Engineer: The target is an ASCH domain-containing protein from Pseudomonadota, with this sequence: MPLKVIQFWSYSTGDNTLLERVLAGKKRAIVSRLHSQRPGTIDPRHFSVGEEAMVQDAQQRLRGRIRVTDIYQAAFAAIPEKLWQAEGCCDAEHLQAVMRHGWPDELLDEDYVFLAMHFELVEVISD

The starting antibody Fv, its heavy chain (HC) and light chain (LC) each numbered sequentially, is: VH: DVKLVESGGGLVKPGGSLKLSCAASGFTISSYHMSWVRQTPEKRLEWVAIINKSDGRTYYSDSVKGRFTISRDNAKNTLYLQMSSLKSEDTAMYYCTRLGSEGSLGGALDYWGQGTSVTVSS VL: DIQMTQSPASLSASVGETVTITCRASGNIDDYLAWYQQKQGKSPQLLVYNANNLADGVPSRFSGSGSGTQYSLKINSLQPEDFGSYYCQHTDGARRTFGGGTKLEIK

Predicted starting complex, target first:
Amino acid sequence: MPLKVIQFWSYSTGDNTLLERVLAGKKRAIVSRLHSQRPGTIDPRHFSVGEEAMVQDAQQRLRGRIRVTDIYQAAFAAIPEKLWQAEGCCDAEHLQAVMRHGWPDELLDEDYVFLAMHFELVEVISD
Amino acid sequence: DVKLVESGGGLVKPGGSLKLSCAASGFTISSYHMSWVRQTPEKRLEWVAIINKSDGRTYYSDSVKGRFTISRDNAKNTLYLQMSSLKSEDTAMYYCTRLGSEGSLGGALDYWGQGTSVTVSS
Amino acid sequence: DIQMTQSPASLSASVGETVTITCRASGNIDDYLAWYQQKQGKSPQLLVYNANNLADGVPSRFSGSGSGTQYSLKINSLQPEDFGSYYCQHTDGARRTFGGGTKLEIK
Repeated sequence: MPLKVIQFWSYSTGDNTLLERVLAGKKRAIVSRLHSQRPGTIDPRHFSVGEEAMVQDAQQRLRGRIRVTDIYQAAFAAIPEKLWQAEGCCDAEHLQAVMRHGWPDELLDEDYVFLAMHFELVEVISD
Repeated sequence: DVKLVESGGGLVKPGGSLKLSCAASGFTISSYHMSWVRQTPEKRLEWVAIINKSDGRTYYSDSVKGRFTISRDNAKNTLYLQMSSLKSEDTAMYYCTRLGSEGSLGGALDYWGQGTSVTVSS
Repeated sequence: DIQMTQSPASLSASVGETVTITCRASGNIDDYLAWYQQKQGKSPQLLVYNANNLADGVPSRFSGSGSGTQYSLKINSLQPEDFGSYYCQHTDGARRTFGGGTKLEIK
């Protein structure tokens, strides 16, 4: 089977900031809504632990390869240390603020559950 | 029994202001996301505003953002909608609503008040 | 925002008939869809949540179905008390748009 292709760019068109953090090893996880996903966003429900995927930039160029290491549900009120560390945050409250900024229309509260997917960088494709 | 009772509607000129109230009983208002929904004279339903149960963060439809403010007084168990800079298109029946918990009702609007009428006319 | 397109806008039917109302979302809403009934002169009431779950006290002749962008409300063996208007709403996040409504009238 061909590897899945995913994008780590922000919702800003053409912005590769998140991808560059992944390629630098500074971002080793993503958070995603438990339910409906917008087209082009990463859906952890479609991945398996141990699965590899190609990483694409906003210009659709392949930039690297990752391996999924963990997928789990997490609570907004109880963000695991391993998750905010993998996102490059300094604590749980920092990741909460990042989530509020990235999901301005989401009803985030102490009962909110979301998906976390951890990964490791296997290969960087130089261009 | 869960009950939501709206008040404060009336006739107002364009550019005017009104404050709607919704008295809640049978539950603690801060334990649920609360919302205002309006029904136009053409019978269309439009969401207006939501207030988050825990932190009180607010959300507004684009049509009212900057003009309306949703708020609550937990001690009085009362939800409010402060409306300013009213336009003729704000004419509607205004309903106070409660969002059901996601685990039990998918966040659907499980209780509605009887509504309070707002007419914006010269 | 997700736009909800509801059809038909009006529908006439006789007691005992089966009717179906449809609702289409402009993007995938993952079954986060509710149906409401509004009887003449009353406020809306919840009928269905999460696309296919009946709210408490709703008769079993009502059923919701669908997935992705396409959803339906079916009323089997229509009763006199079922007249009124029906609305769908997506329930994903804060920006919760409604369908345009369907007025159900007795033939």

Analyst: All structures and outcomes here are computed, and none has been tested by experiment.

Engineer: What happens with I to Y at HC position 50, in CDR-H2?

Analyst: It comes out far behind the starting design in the prediction. The isoleucine only grazes target L107, and with tyrosine no reliable pose emerges. The larger ring may not fit there.

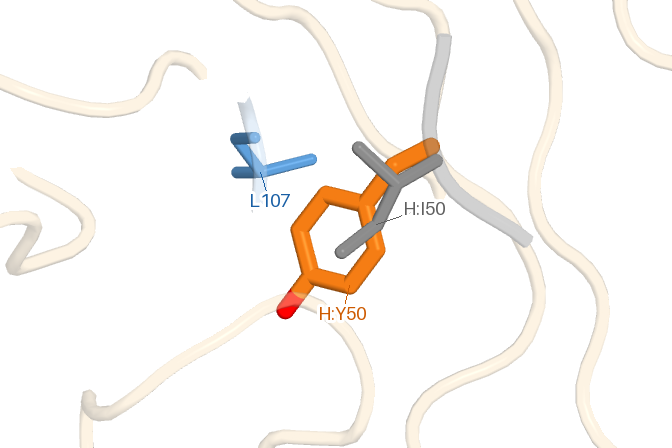
HC I to Y at position 50 beside target L107, with the old side chain gray, the new one orange and target residues blue. These views use one predicted model apiece and draw its polar contacts as dashes; only those that persist from model to model count as bonds in the text.

Engineer: And Y to Q at LC position 32, in CDR-L1?

Analyst: This variant comes out ahead and becomes the current lead. Both side chains rest against target H35. Nearby, LC D30 trades its hydrogen bond to the target's S36 backbone for one to H35, and HC S54 gains contact with target D109. A slimmer, neutral polar residue may let the loop settle better.

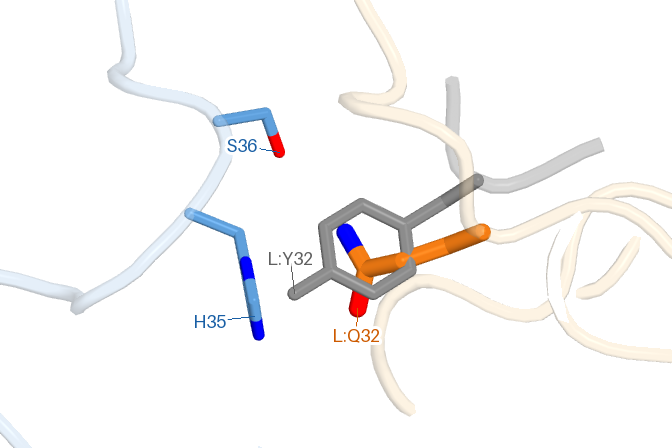
LC Y to Q at position 32, with target H35 and S36.

Engineer: Suppose LC position 32 then goes from Q to E.

Analyst: That falls behind the current lead. Glutamate keeps the H35 contact and adds a hydrogen bond to target S36, while LC D30 switches back from H35 to the S36 backbone. Another negative charge close to LC D30 may cost more than the new bond returns.

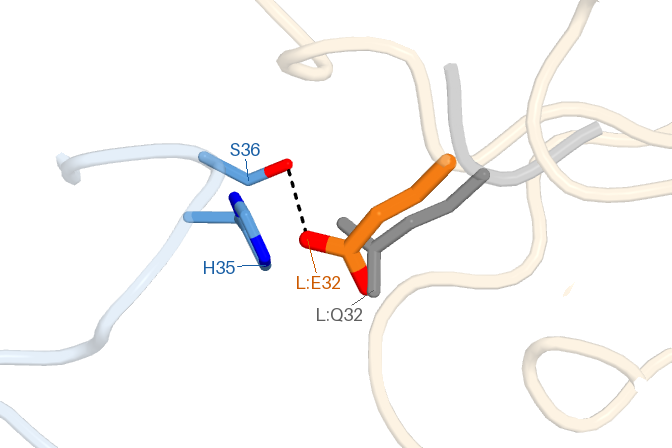
LC Q to E at position 32, with target H35 and S36.

Engineer: What about D to K at LC position 30?

Analyst: The prediction puts it far behind. Aspartate hydrogen-bonds to target H35 and forms a salt bridge with target R45. Lysine touches H35 and Q37 but loses those polar links and brings a positive charge near R45, probably turning attraction into repulsion.

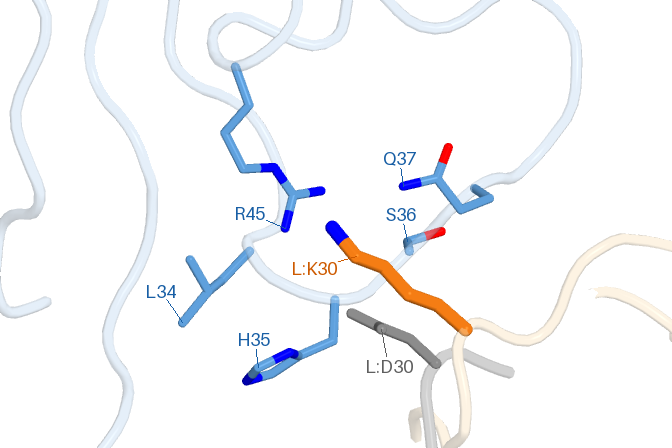
LC D to K at position 30, with target H35, Q37, R45 and their neighbors.

Engineer: How does E to R at HC position 102, in CDR-H3, fare?

Analyst: It comes out ahead, so the current lead now carries it alongside LC Q32. Glutamate has no lasting target contact. Arginine forms a salt bridge with target D109, hydrogen-bonds to the L107 backbone and lies against Y112. A long, positive side chain seems to suit this acidic loop, even though LC D92 loses its salt bridge with target R33.

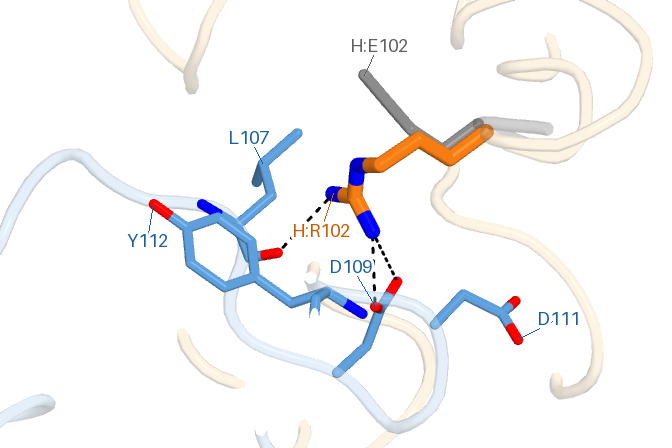
HC E to R at position 102, with target L107, D109, D111 and Y112.

Engineer: What does H to R do at HC position 33, in CDR-H1?

Analyst: It lands far behind. Histidine sits against target L107 and D109 and hydrogen-bonds to D109. Arginine keeps the L107 contact and forms salt bridges with D109 and D111, but HC K53, S54 and R57 lose links to target E110, D109 and R100, respectively. The longer side chain may disturb its neighbors despite its complementary charge.

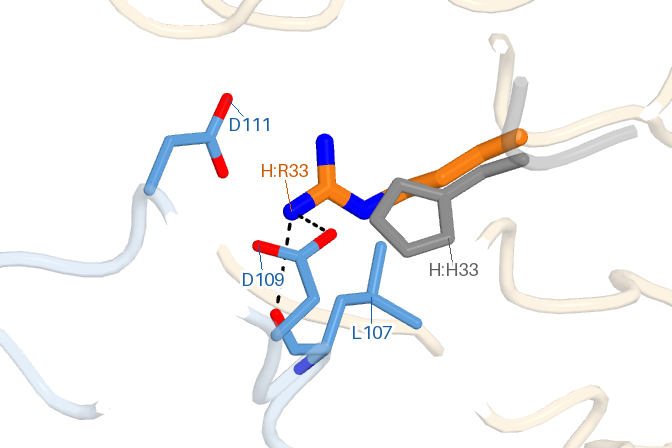
HC H to R at position 33, with target L107, D109 and D111.

Engineer: Take Y to K at HC position 59, in CDR-H2.

Analyst: This one trails the current lead. Tyrosine lies against target D105 and L107 and hydrogen-bonds to the E106 backbone. Lysine instead forms a salt bridge with D105 and a hydrogen bond to the P104 backbone. These apparently cannot replace the ring's fit, even with HC I50 now meeting L107.

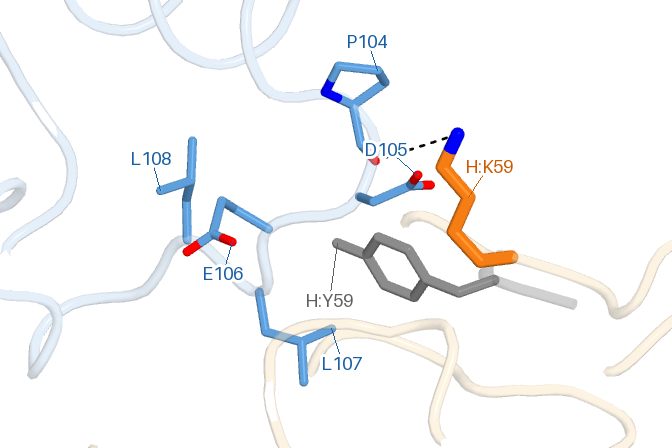
HC Y to K at position 59, with the target loop from P104 to L108.

Engineer: And R to F at HC position 102?

Analyst: Phenylalanine comes out behind arginine. It touches target L107, but the backbone hydrogen bond, the D109 salt bridge and the Y112 contact disappear. That suggests arginine's charged, hydrogen-bonding tip supplies something bulk alone cannot.

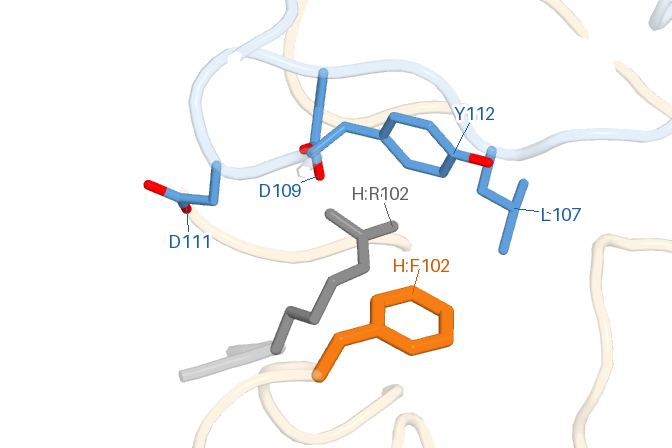
HC R to F at position 102, with target L107, D109, D111 and Y112.

Engineer: Where does Y to E at HC position 59 end up?

Analyst: Far behind in the prediction. Glutamate only brushes target P104 and D105, giving up tyrosine's L107 contact and E106 backbone bond. Like lysine, it lacks the ring, and it also brings negative charge to an acidic stretch, which may explain the larger setback.

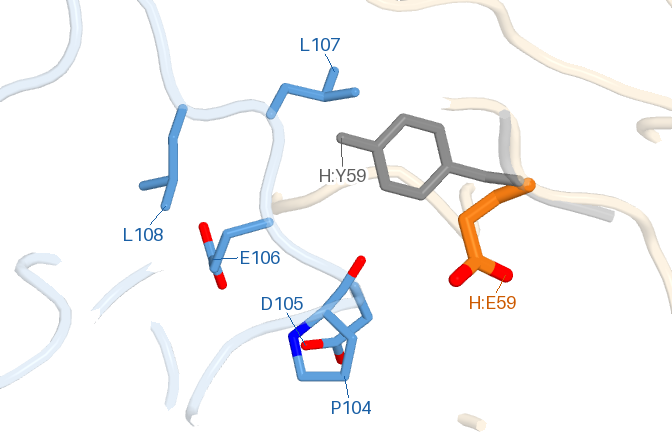
HC Y to E at position 59, with the target loop from P104 to L108.

Engineer: What about L to D at HC position 105, in CDR-H3?

Analyst: It comes out about level, and the current lead stays. Neither residue holds a contact with the target, which probably explains why such a different side chain is tolerated.

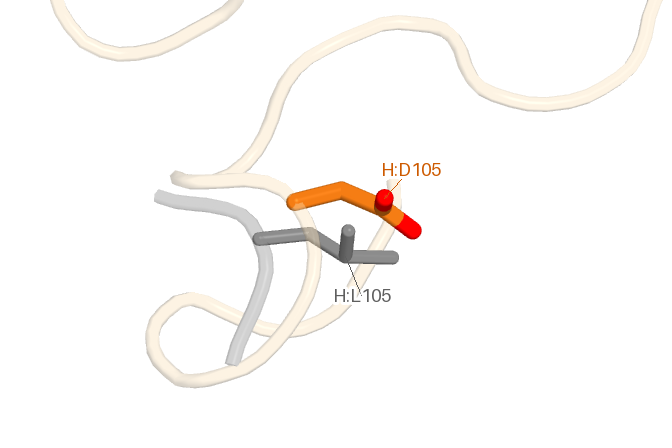
HC L to D at position 105, with no target residue close enough to show.

Engineer: How about N to L at LC position 28, in CDR-L1?

Analyst: The prediction is essentially unchanged. Asparagine skims target Q37, and leucine makes fuller contact with it. A hydrophobic touch on this polar side chain seems to add little.

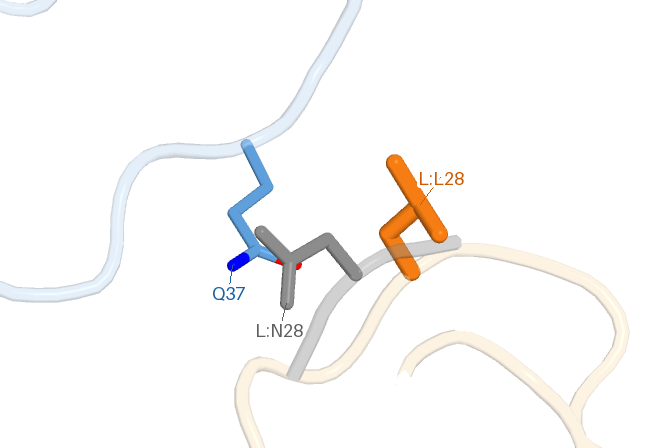
LC N to L at position 28, with target Q37.

Engineer: And R to I at LC position 95, in CDR-L3?

Analyst: It roughly ties with the current lead. Both residues lean on target D105, and the variant adds small contacts elsewhere, including a hydrogen bond from LC H90 to target S36. Arginine's starting salt bridge with D105 is already absent in the current lead, so its charge may be dispensable.

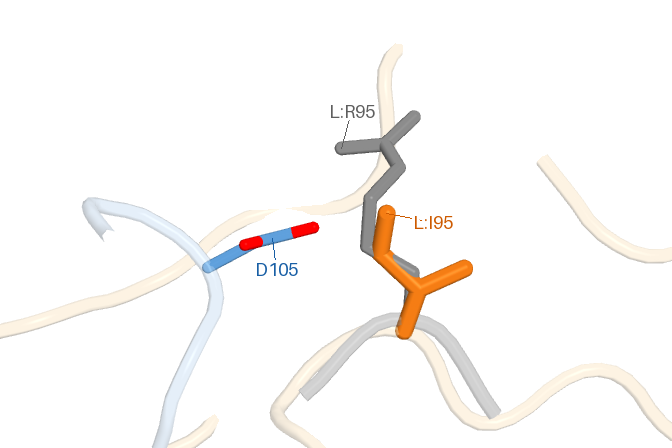
LC R to I at position 95, with target D105.

Engineer: What if LC position 28 goes from N to P?

Analyst: It comes out neither ahead nor behind. Proline gives up the faint contact with target Q37. Together with the leucine variant, this suggests the position contributes little.

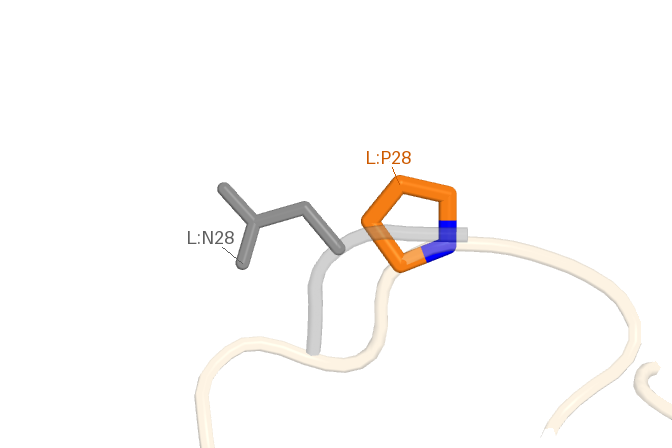
LC N to P at position 28, with no target residue close enough to show.

Engineer: How does R to Y at HC position 57, in CDR-H2, compare?

Analyst: The variant slips behind. Arginine hydrogen-bonds to the backbone of target R100, whereas tyrosine simply rests against that residue. Removing a positive charge near R100 might look helpful, but the flexible hydrogen-bond donor appears to fit better than the ring.

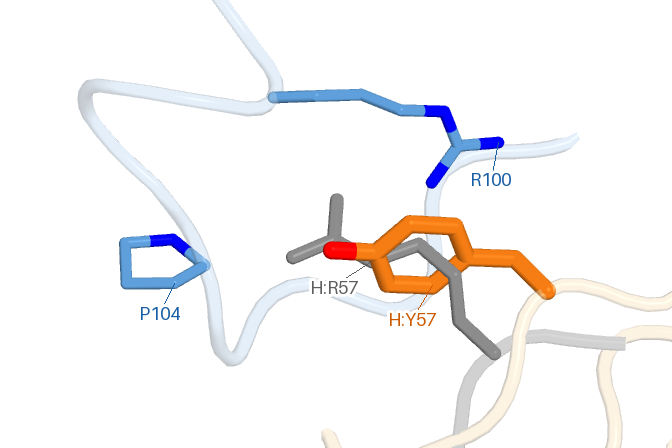
HC R to Y at position 57, with target R100 and P104.

Engineer: And K to E at HC position 53, in the same loop?

Analyst: It comes out behind. Lysine lies along target D109 and forms salt bridges with E110 and D111. Glutamate loses these and puts a negative charge near D109, while HC H33 and S54 also lose contacts. Repulsion from the acidic loop is the likely cause.

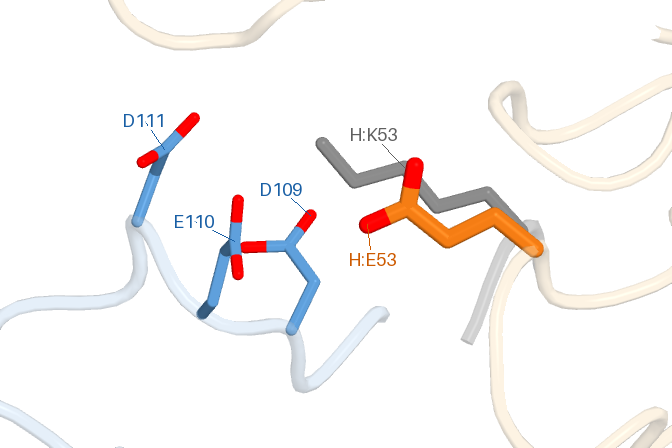
HC K to E at position 53, with target D109, E110 and D111.

Engineer: What does I to A at LC position 29, in CDR-L1, do?

Analyst: It comes out ahead and becomes the current lead. Isoleucine has no persistent target contact and alanine scarcely reaches target S36, so direct contacts don't explain the gain. LC D30 returns to bonding with the S36 backbone instead of H35, LC D92 regains target R33, and HC I50 meets target L107, while HC R57 loses its backbone bond and LC R95 its D105 contact. The smaller residue may act indirectly by reshaping the loop.

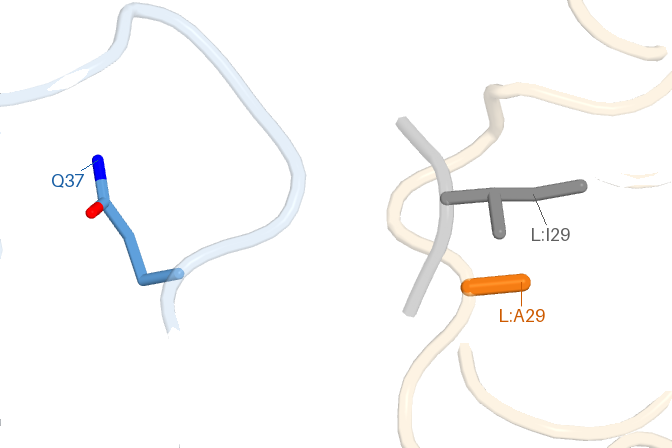
LC I to A at position 29, with target Q37.

Engineer: Which design is best overall?

Analyst: The one combining Y to Q at LC position 32, E to R at HC position 102 and I to A at LC position 29. It comes out far ahead of the start, with a confidently predicted interface. Its sequence is: VH: DVKLVESGGGLVKPGGSLKLSCAASGFTISSYHMSWVRQTPEKRLEWVAIINKSDGRTYYSDSVKGRFTISRDNAKNTLYLQMSSLKSEDTAMYYCTRLGSRGSLGGALDYWGQGTSVTVSS VL: DIQMTQSPASLSASVGETVTITCRASGNADDQLAWYQQKQGKSPQLLVYNANNLADGVPSRFSGSGSGTQYSLKINSLQPEDFGSYYCQHTDGARRTFGGGTKLEIK

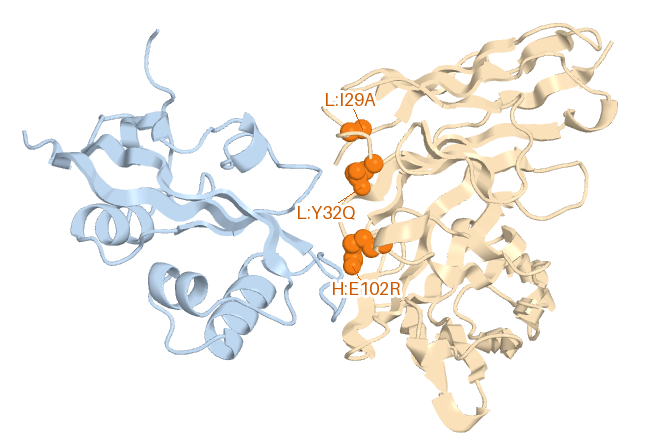
The final complex, with the target pale blue, the binder pale orange and the side chains that differ from the start as orange spheres.

Engineer: What does this target want from a binder?

Analyst: Along the target's acidic loop from D105 to D111, the predictions favor long, positive side chains at HC positions 53 and 102, a compact histidine at HC 33 and tyrosine at HC 59, with target L107 as a shared hydrophobic contact. Near target R100, they prefer arginine to tyrosine at HC 57.

Around target H35, S36 and R45, they favor an acid at LC 30, neutral glutamine at LC 32 and a small residue at LC 29. HC D55 and LC D92 also form modelled salt bridges with target R100 and R33, though no variant tests them. LC 28, LC 95 and HC 105 tolerate the mutations tried.

The predictions argue against a bulky ring at HC 50, arginine at HC 33, acids at HC 53, HC 59 or LC 32, and a positive charge at LC 30. A new salt bridge appears to help only when the side chain also fits its place and preserves the important contacts around it.